Client: A glutamate sits in a loop beside a short strand of my target, a helix-turn-helix DNA binding protein from Marvinvirus, and my nanobody gathers around it.

The target is: MGADQYPEFKKITEPVFADVEAIVMMARDRYYLPLKAVERRVAAHLMHRSGMCYQEIAEVMRVRKRSVERYLEHPVPPIYDIDENGQRVSVSIETLTNMSVEVDTIAV

The starting nanobody is: QVKLEESGGGSVQTGGSLRLTCAASGRTNIFFSIGWFRQAPGKEREFVSGINLIYESTGYADSVKGRFTISRDNAKNTVDLQMNSLKPEDTAIYYCAASEDFKYKTDPADYDYWGQGTQVTVSS

This is the structural model for those sequences.
């Protein structure tokens, strides 16, 4: 069933490299960055999970609201980045969502 | 405002263990990494260990590698430093620090928020 339901998207079984810092900065700081396709999809999902409406997301990303609708209709592909030790690390949307919420994340 | 508070310091004998905890409060979503630093009398603060809060990747100074373990407790929202096989040379004031840089750094100058410090004393 997977990616075959979305012919304009490849079946994604392996993580895709993404600039996680850029994704988080755009989603949290609401500042436009020139992101590639996978990064835009993740950023749109993050902004939506943080409570932003489609129009606000579109304004931050400098895209049409219809594009935001399209991003949010598709699942986020698995992504990876490179850590401080040069190692590949998988990053989940749940981890990124937790970092985009303004709460005490380290205190008891 | 970001506030960092260390706990768990104290005195132990050589070979002993201590667990330090760094608790953060306030606007904690603005930093992405936590570092532990230490300062012995007459010396500069030196990097001990760091953790990236998004990747959860970790790093250690050579002098503590294999003996110290940095970890994040998601349930308590704390960053801990487990110190095993302690030596007299580990005696210092230990500080936790937070950085707005996306990746942890080893230079104290790259950290914007600091705790008050907690004393660790290791005796023979």
């Amino acid at each position: 069933m997977g990616a075959d339901q979305y012919p304009e998207f490849k079946k994604i079984t392996e993580p895709v490299f993404a600039d996680v810092e850029a994704i988080v900065m755009m989603a949290r700081d609401r500042y436009y960055l020139p992101l590639k396709a996978v990064e835009r999809r993740v950023a749109a999902h993050l902004m939506h999970r943080s409570g932003m409406c489609y129009q606000e997301i579109a304004e931050v990303m400098r895209v049409r609201k219809r594009s935001v609708e399209r991003y949010l209709e598709h699942p986020v592909p698995p992504i990876y980045d490179i850590d401080e030790n040069g190692q590949r690390v998988s990053v989940s949307i749940e981890t990124l969502t937790n970092m985009s919420v303004e709460v005490d994340t380290i205190a008891v | 405002q970001v506030k960092l508070e260390e706990s768990g310091g104290g005195s132990v004998q050589t070979g002993g263990s201590l667990r330090l905890t760094c608790a953060a409060s306030g606007r904690t979503n603005i930093f992405f990494s936590i570092g532990w630093f230490r300062q012995a009398p007459g010396k500069e603060r030196e990097f001990v260990s760091g953790i990236n809060l998004i990747y959860e990747s970790t790093g250690y100074a050579d002098s503590v590698k294999g003996r110290f373990t940095i970890s994040r407790d998601n349930a308590k929202n704390t960053v801990d430093l487990q110190m095993n096989s302690l030596k007299p040379e580990d005696t210092a004031i230990y500080y936790c620090a937070a950085s707005e840089d996306f990746k942890y750094k080893t230079d104290p100058a790259d950290y914007d928020y600091w705790g008050q410090g907690t004393q660790v004393t290791v005796s023979s």

Consultant: That is the target's Glu84, flanked by Asp81 and Asp83. Nearby helices present Val20, Val24 and Met99. Numbering is sequential along each chain, with no antibody scheme. All structures and binding effects here are computed predictions, not experimental findings.

Client: Mutations are always in the nanobody, and each mutant is compared with the incumbent, the best design so far. What about Asn29Glu, Ile54Gly, Ser57Gly and Lys103Arg?

Consultant: On the target, Asn29 hydrogen-bonds to Arg28, Ile54 contacts Met99, Ser57 meets Asp83 and Glu84, and Lys103 meets Ile82 and Glu84. The predicted effect is strongly negative. No reliable pose emerges, perhaps because the glycines remove packing and loosen CDR2.

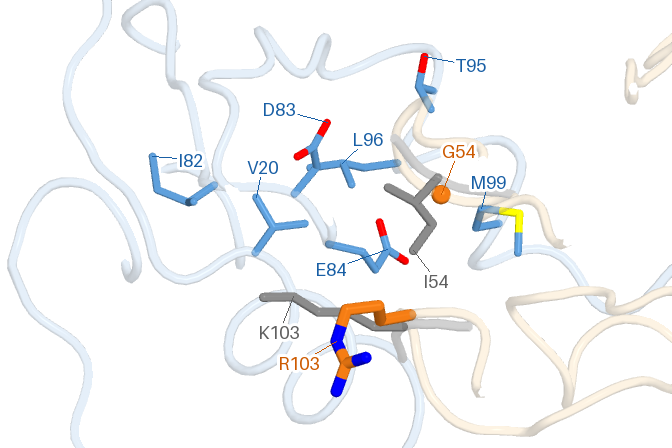
Lys103Arg and Ile54Gly are overlaid on the earlier pose near Glu84 and Met99, with old side chains gray, new ones orange and target residues blue. In every panel, a dashed line is a polar contact in that particular model; the text counts only contacts that most of the models share.

Client: And Asp101Leu?

Consultant: Asp101, in CDR3, has no lasting target contact. The mutation is expected to enhance affinity, making this the incumbent. Leucine has no stable contact either, though shedding negative charge near an acidic site may help.

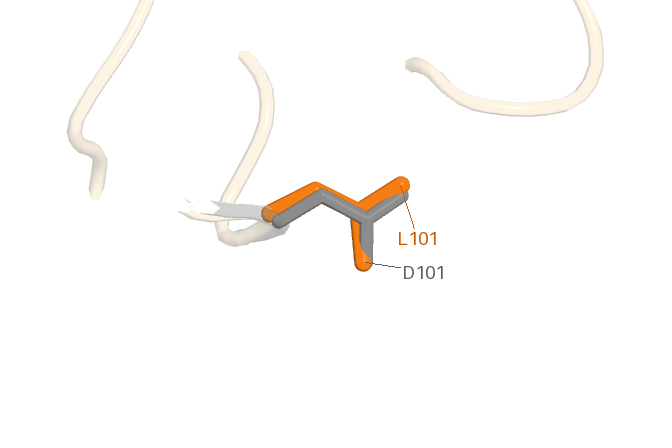
Asp101Leu is shown with no target residue close enough to draw.

Client: What of Ile54Val, Ser57Arg, Glu100Ser and Tyr104Leu?

Consultant: Ile54 touches the target's Met99, Ser57 and Tyr104 hold its Glu84, and Glu100 lacks a regular partner. This mutant is predicted to diminish binding sharply. Its placement is uncertain; arginine may be too bulky for the serine's spot.

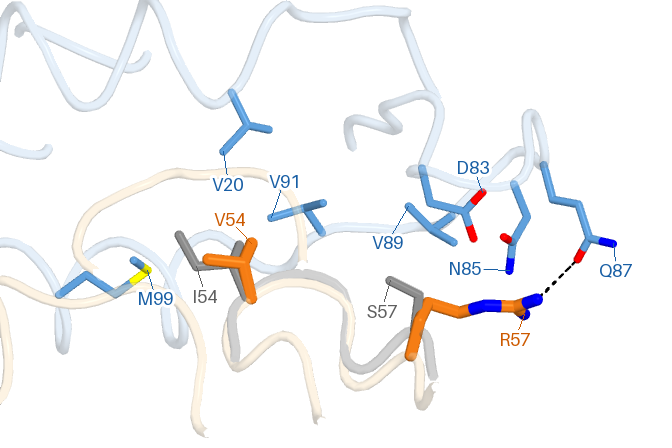
Ile54Val and Ser57Arg appear with target Asp83, Asn85 and Met99.

Client: Leu53Met, Ile54Thr, Tyr55Trp and Phe102Met?

Consultant: Leu53 has no steady partner, while Ile54 meets the target's Met99. Tyr55 lies against target Val20, Asp83, Val89 and Val91 and hydrogen-bonds to Asp81; Phe102 covers its Val20, Glu21 and Val24. Expect much reduced affinity. No dependable pose remains, and blame cannot be apportioned.

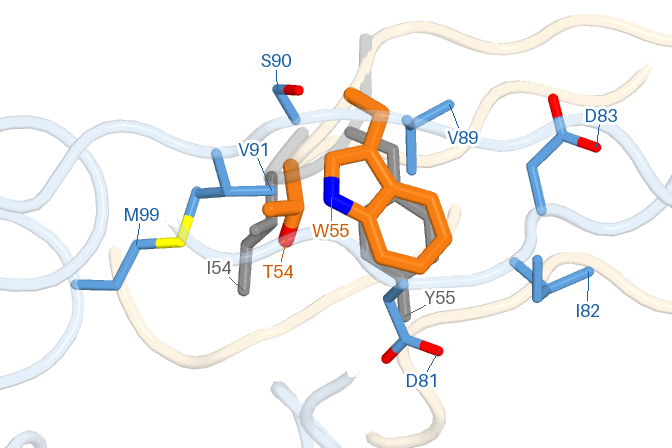
Tyr55Trp and Ile54Thr appear with target Asp81, Val89 and Met99.

Client: How does Thr106Lys fare?

Consultant: Thr106 stays clear of the target. Predicted binding is essentially unchanged, so threonine remains. Lysine finds no partner, suggesting that added positive charge is not enough here.

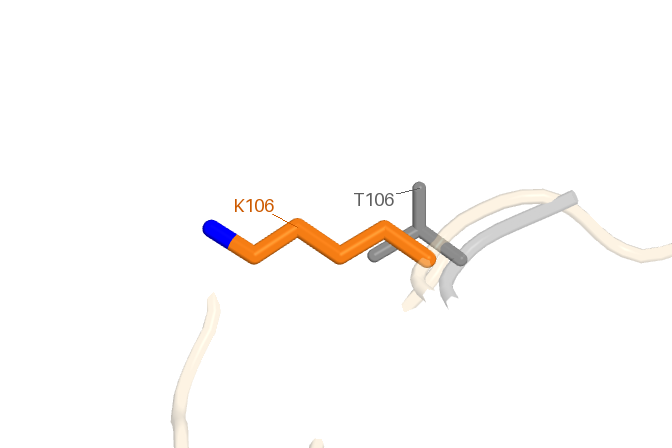
Thr106Lys is shown with no target residue in drawing range.

Client: Phe32Pro?

Consultant: Phe32, in CDR1, rests on the target's Val24, Arg28 and Met99. The predicted effect is negative. Proline keeps only Met99, probably lacking the ring's reach across that patch.

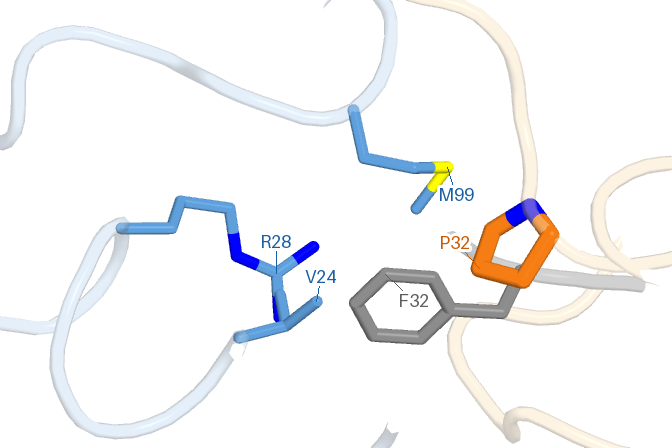
Phe32Pro appears with target Val24, Arg28 and Met99.

Client: Take Phe31Leu, Tyr55Phe, Phe102His and Tyr104Glu.

Consultant: Phe31 grazes the target's Met99, Tyr55 bonds to its Asp81, Phe102 covers its Val20 patch, and Tyr104 holds its Glu84. Together they are expected to reduce affinity greatly. The pose is unresolved. Losing Tyr55's hydroxyl and setting an acid beside Glu84 are both plausible causes.

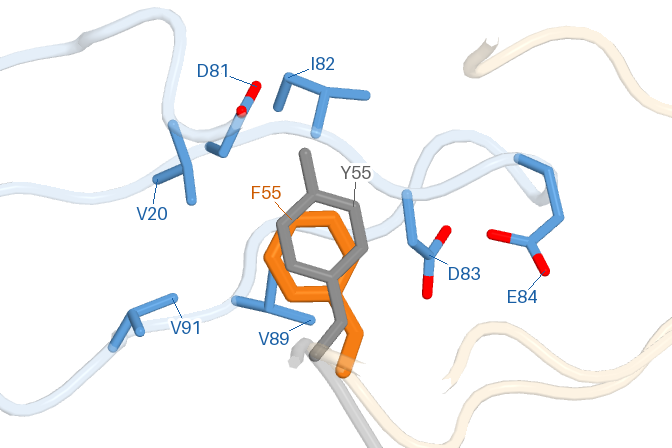
Tyr55Phe appears with target Asp81, Asp83 and Val89.

Client: And Phe32Gln?

Consultant: Again, the original ring spans target Val24, Arg28 and Met99. Glutamine is predicted to diminish binding severely. This mutation alone leaves no credible pose, which, alongside proline, suggests a need for a large nonpolar side chain.

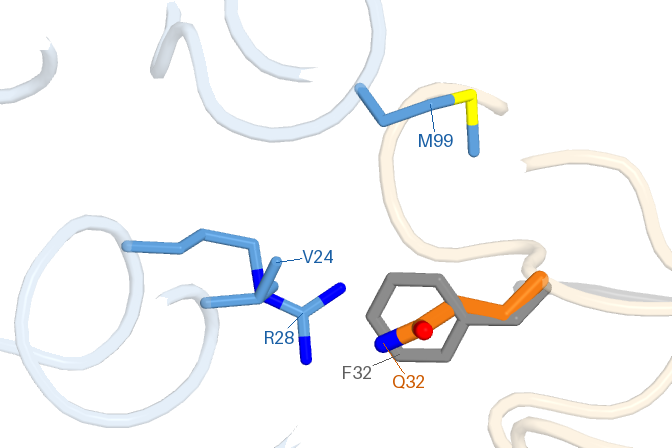
Phe32Gln is overlaid on the earlier pose beside target Val24, Arg28 and Met99.

Client: What about Asn29Trp, Ile54Thr, Tyr55Glu and Phe102Arg?

Consultant: Asn29 bonds to target Arg28 and the Val101 backbone; the others cover its Met99, Asp81 and Val20, respectively. The predicted effect is heavily negative. The nanobody has no clear placement, possibly because glutamate faces aspartates and arginine faces valines.

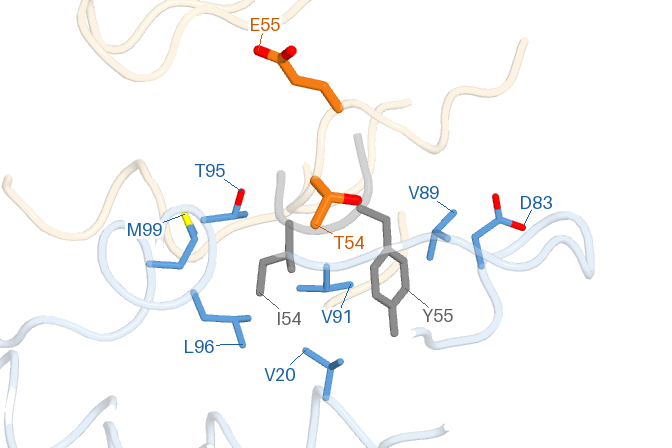
Tyr55Glu and Ile54Thr are overlaid on the earlier pose near target Asp83, Val89 and Met99.

Client: Asn29Tyr by itself?

Consultant: Asn29 reaches target Arg28 through its backbone and also bonds to Val101. Little change in affinity is expected, and the incumbent stands. Tyrosine keeps the Arg28 bond and trades Val101 for bonding and packing with target Glu102, apparently an even exchange.

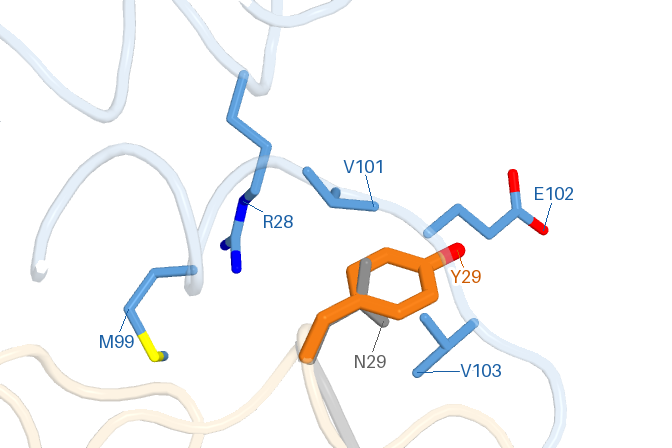
Asn29Tyr appears with target Arg28, Val101 and Glu102.

Client: Phe102Leu?

Consultant: Phe102 sits against the target's Val20, Glu21 and Val24. Leucine is predicted to boost binding and joins the incumbent. The pose shifts: Leu102 contacts target Val20, Glu21 and Met99, and its backbone bonds to Glu21. The nanobody's Lys103 gains a salt bridge to Asp81, while its Phe32 leaves Val24 and its Tyr55 leaves Val20. The smaller side chain may let CDR3 settle closer.

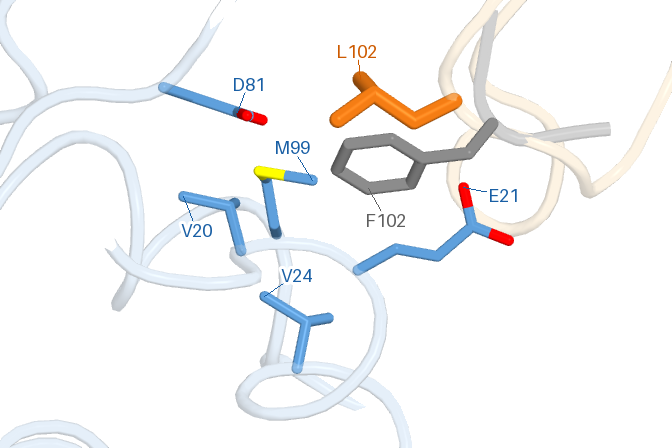
Phe102Leu appears with target Val20, Glu21, Asp81 and Met99.

Client: Consider Glu100Ser, Tyr104Trp, Asp107Asn and Asp112Gln.

Consultant: Only Tyr104 consistently touches the target, packing on Glu84 and bonding to it through the backbone. The predicted effect is positive, and all are carried forward. Trp104 keeps those contacts; the rest make none. Removing acids may ease repulsion, or the larger ring may help, but neither is isolated.

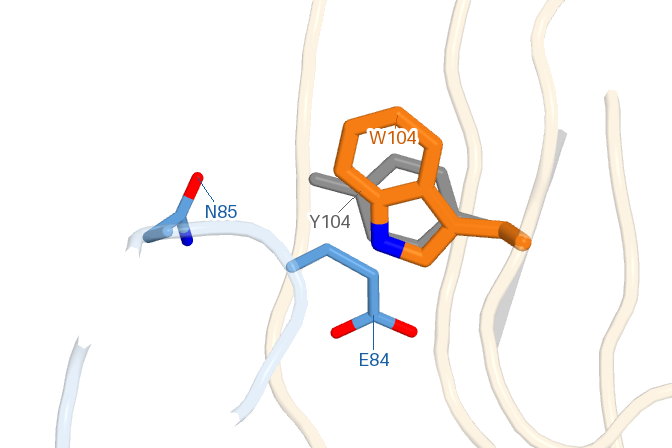
Tyr104Trp appears with target Glu84 and Asn85.

Client: Leu53Tyr?

Consultant: Leu53, in CDR2, has no persistent target contact. The mutation is expected to reduce affinity substantially. Tyrosine finds no partner; the nanobody's Tyr55 regains target Val20 and its Leu102 loses Met99. These changes hardly explain so large a drop.

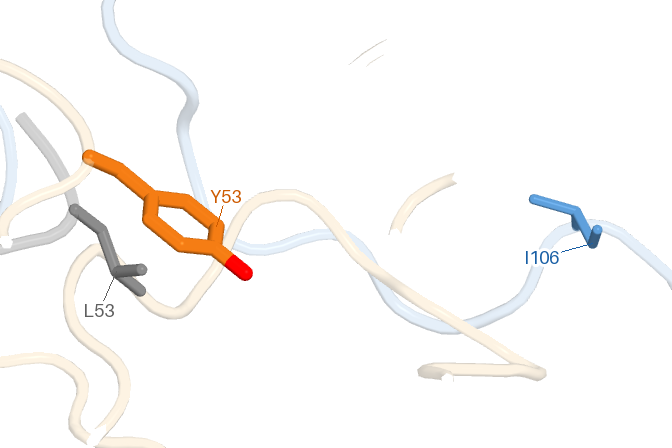
Leu53Tyr appears with target Ile106.

Client: Phe31Tyr, Tyr55Asn, Thr58Arg and Leu101Tyr?

Consultant: Phe31 now lacks a steady contact. On the target, Tyr55 spans Asp81, Asp83, Val89 and Val91, Thr58's backbone bonds to Asn85, and Leu101 brushes Glu21. Predicted binding is greatly diminished. No convincing pose survives; asparagine may be too small to replace the ring.

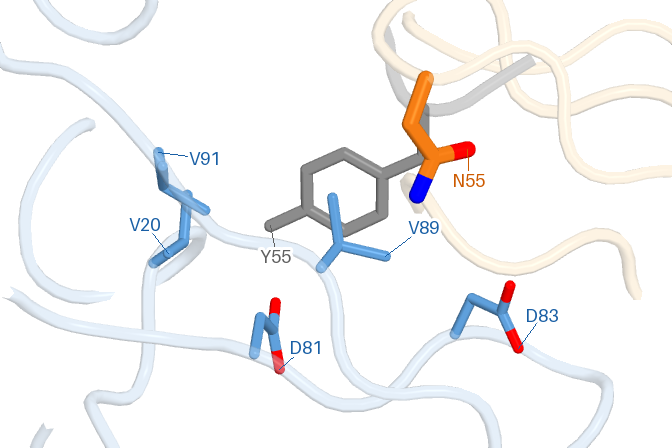
Tyr55Asn is overlaid on the earlier pose near target Asp81, Val89 and Val91.

Client: How about Phe31Lys, Phe32Asp, Ser57Gly and Leu102His?

Consultant: Phe31 is unengaged, Phe32 and Leu102 share the target's Met99, and Ser57 bonds to its Glu84. A strongly negative effect is predicted. The docking is indeterminate, plausibly because polar groups replace nonpolar cover over Met99.

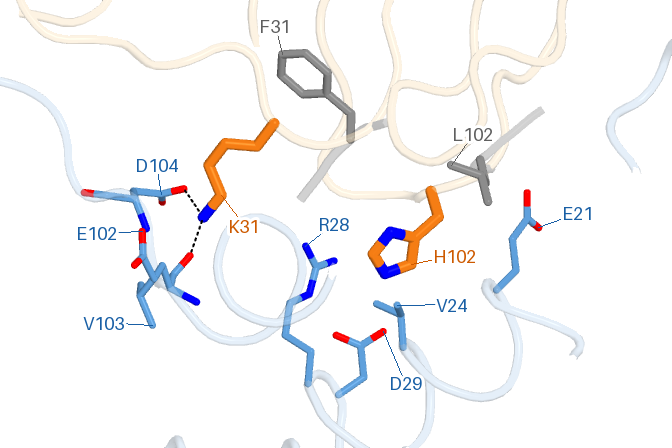
Leu102His and Phe31Lys appear with target Glu21, Val24 and Arg28.

Client: Thr58Ile?

Consultant: Thr58 bonds to target Asn85 through its backbone. The predicted effect is neutral, so threonine stays. Isoleucine keeps that bond, which presumably depends little on the side chain.

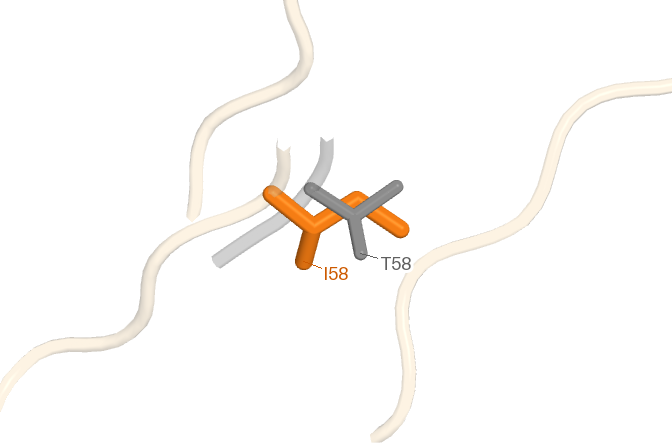
Thr58Ile is shown with no target residue near enough to draw.

Client: And Asn52His, Tyr55Leu, Ser57Ala and Leu101Ile?

Consultant: Asn52 and Ser57 hydrogen-bond to the target's Glu84, Tyr55 bonds to its Asp81, and Leu101 skims its Glu21. This mutant is expected to reduce affinity drastically. It has no trustworthy pose, perhaps because leucine and alanine lack the hydroxyls those acids accept bonds from.

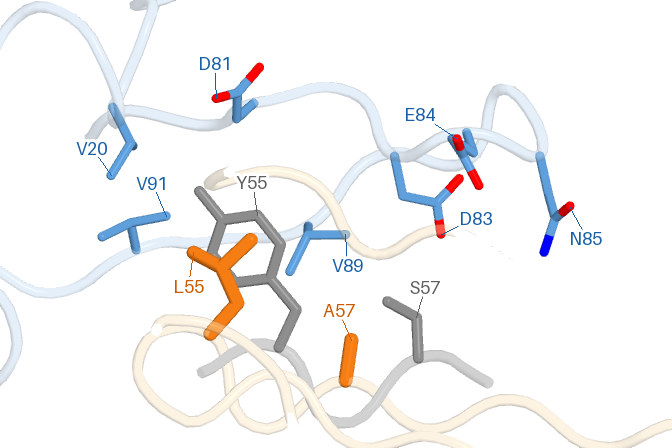
Tyr55Leu and Ser57Ala appear with target Asp81, Asp83 and Glu84.

Client: Which design comes out best overall?

Consultant: The one carrying Glu100Ser, Asp101Leu, Phe102Leu, Tyr104Trp, Asp107Asn and Asp112Gln, all in CDR3. It is predicted to bind far better than the start, with moderate confidence in the interface.

Its sequence is: QVKLEESGGGSVQTGGSLRLTCAASGRTNIFFSIGWFRQAPGKEREFVSGINLIYESTGYADSVKGRFTISRDNAKNTVDLQMNSLKPEDTAIYYCAASSLLKWKTNPADYQYWGQGTQVTVSS

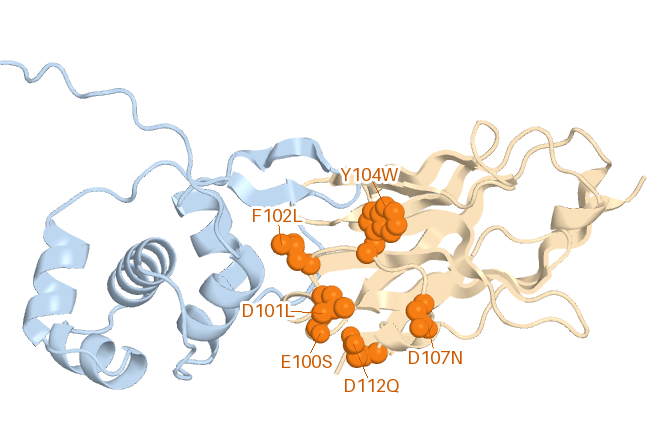
The final complex shows the target pale blue, the binder pale orange and the changed side chains as orange spheres.

Client: So what does this target want?

Consultant: The predictions favor hydrogen-bond donors and well-placed positive charge around its acidic stretch. The nanobody's Asn52, Ser57 and Trp104 surround Glu84, while its Tyr55 and Lys103 engage Asp81. Tyr55 also covers target Val89 and Val91; every mutant replacing it fares badly, though always with other mutations present.

Over the target's Met99 and Val20, they favor nonpolar side chains: Phe32, Ile54 and leucine rather than phenylalanine at 102. Fewer acids in CDR3 also appear helpful, while nanobody positions 29, 58 and 106 tolerate the single changes tried. The predictions argue against proline or polar residues at 32, tyrosine at 53, and changing several contact residues at once.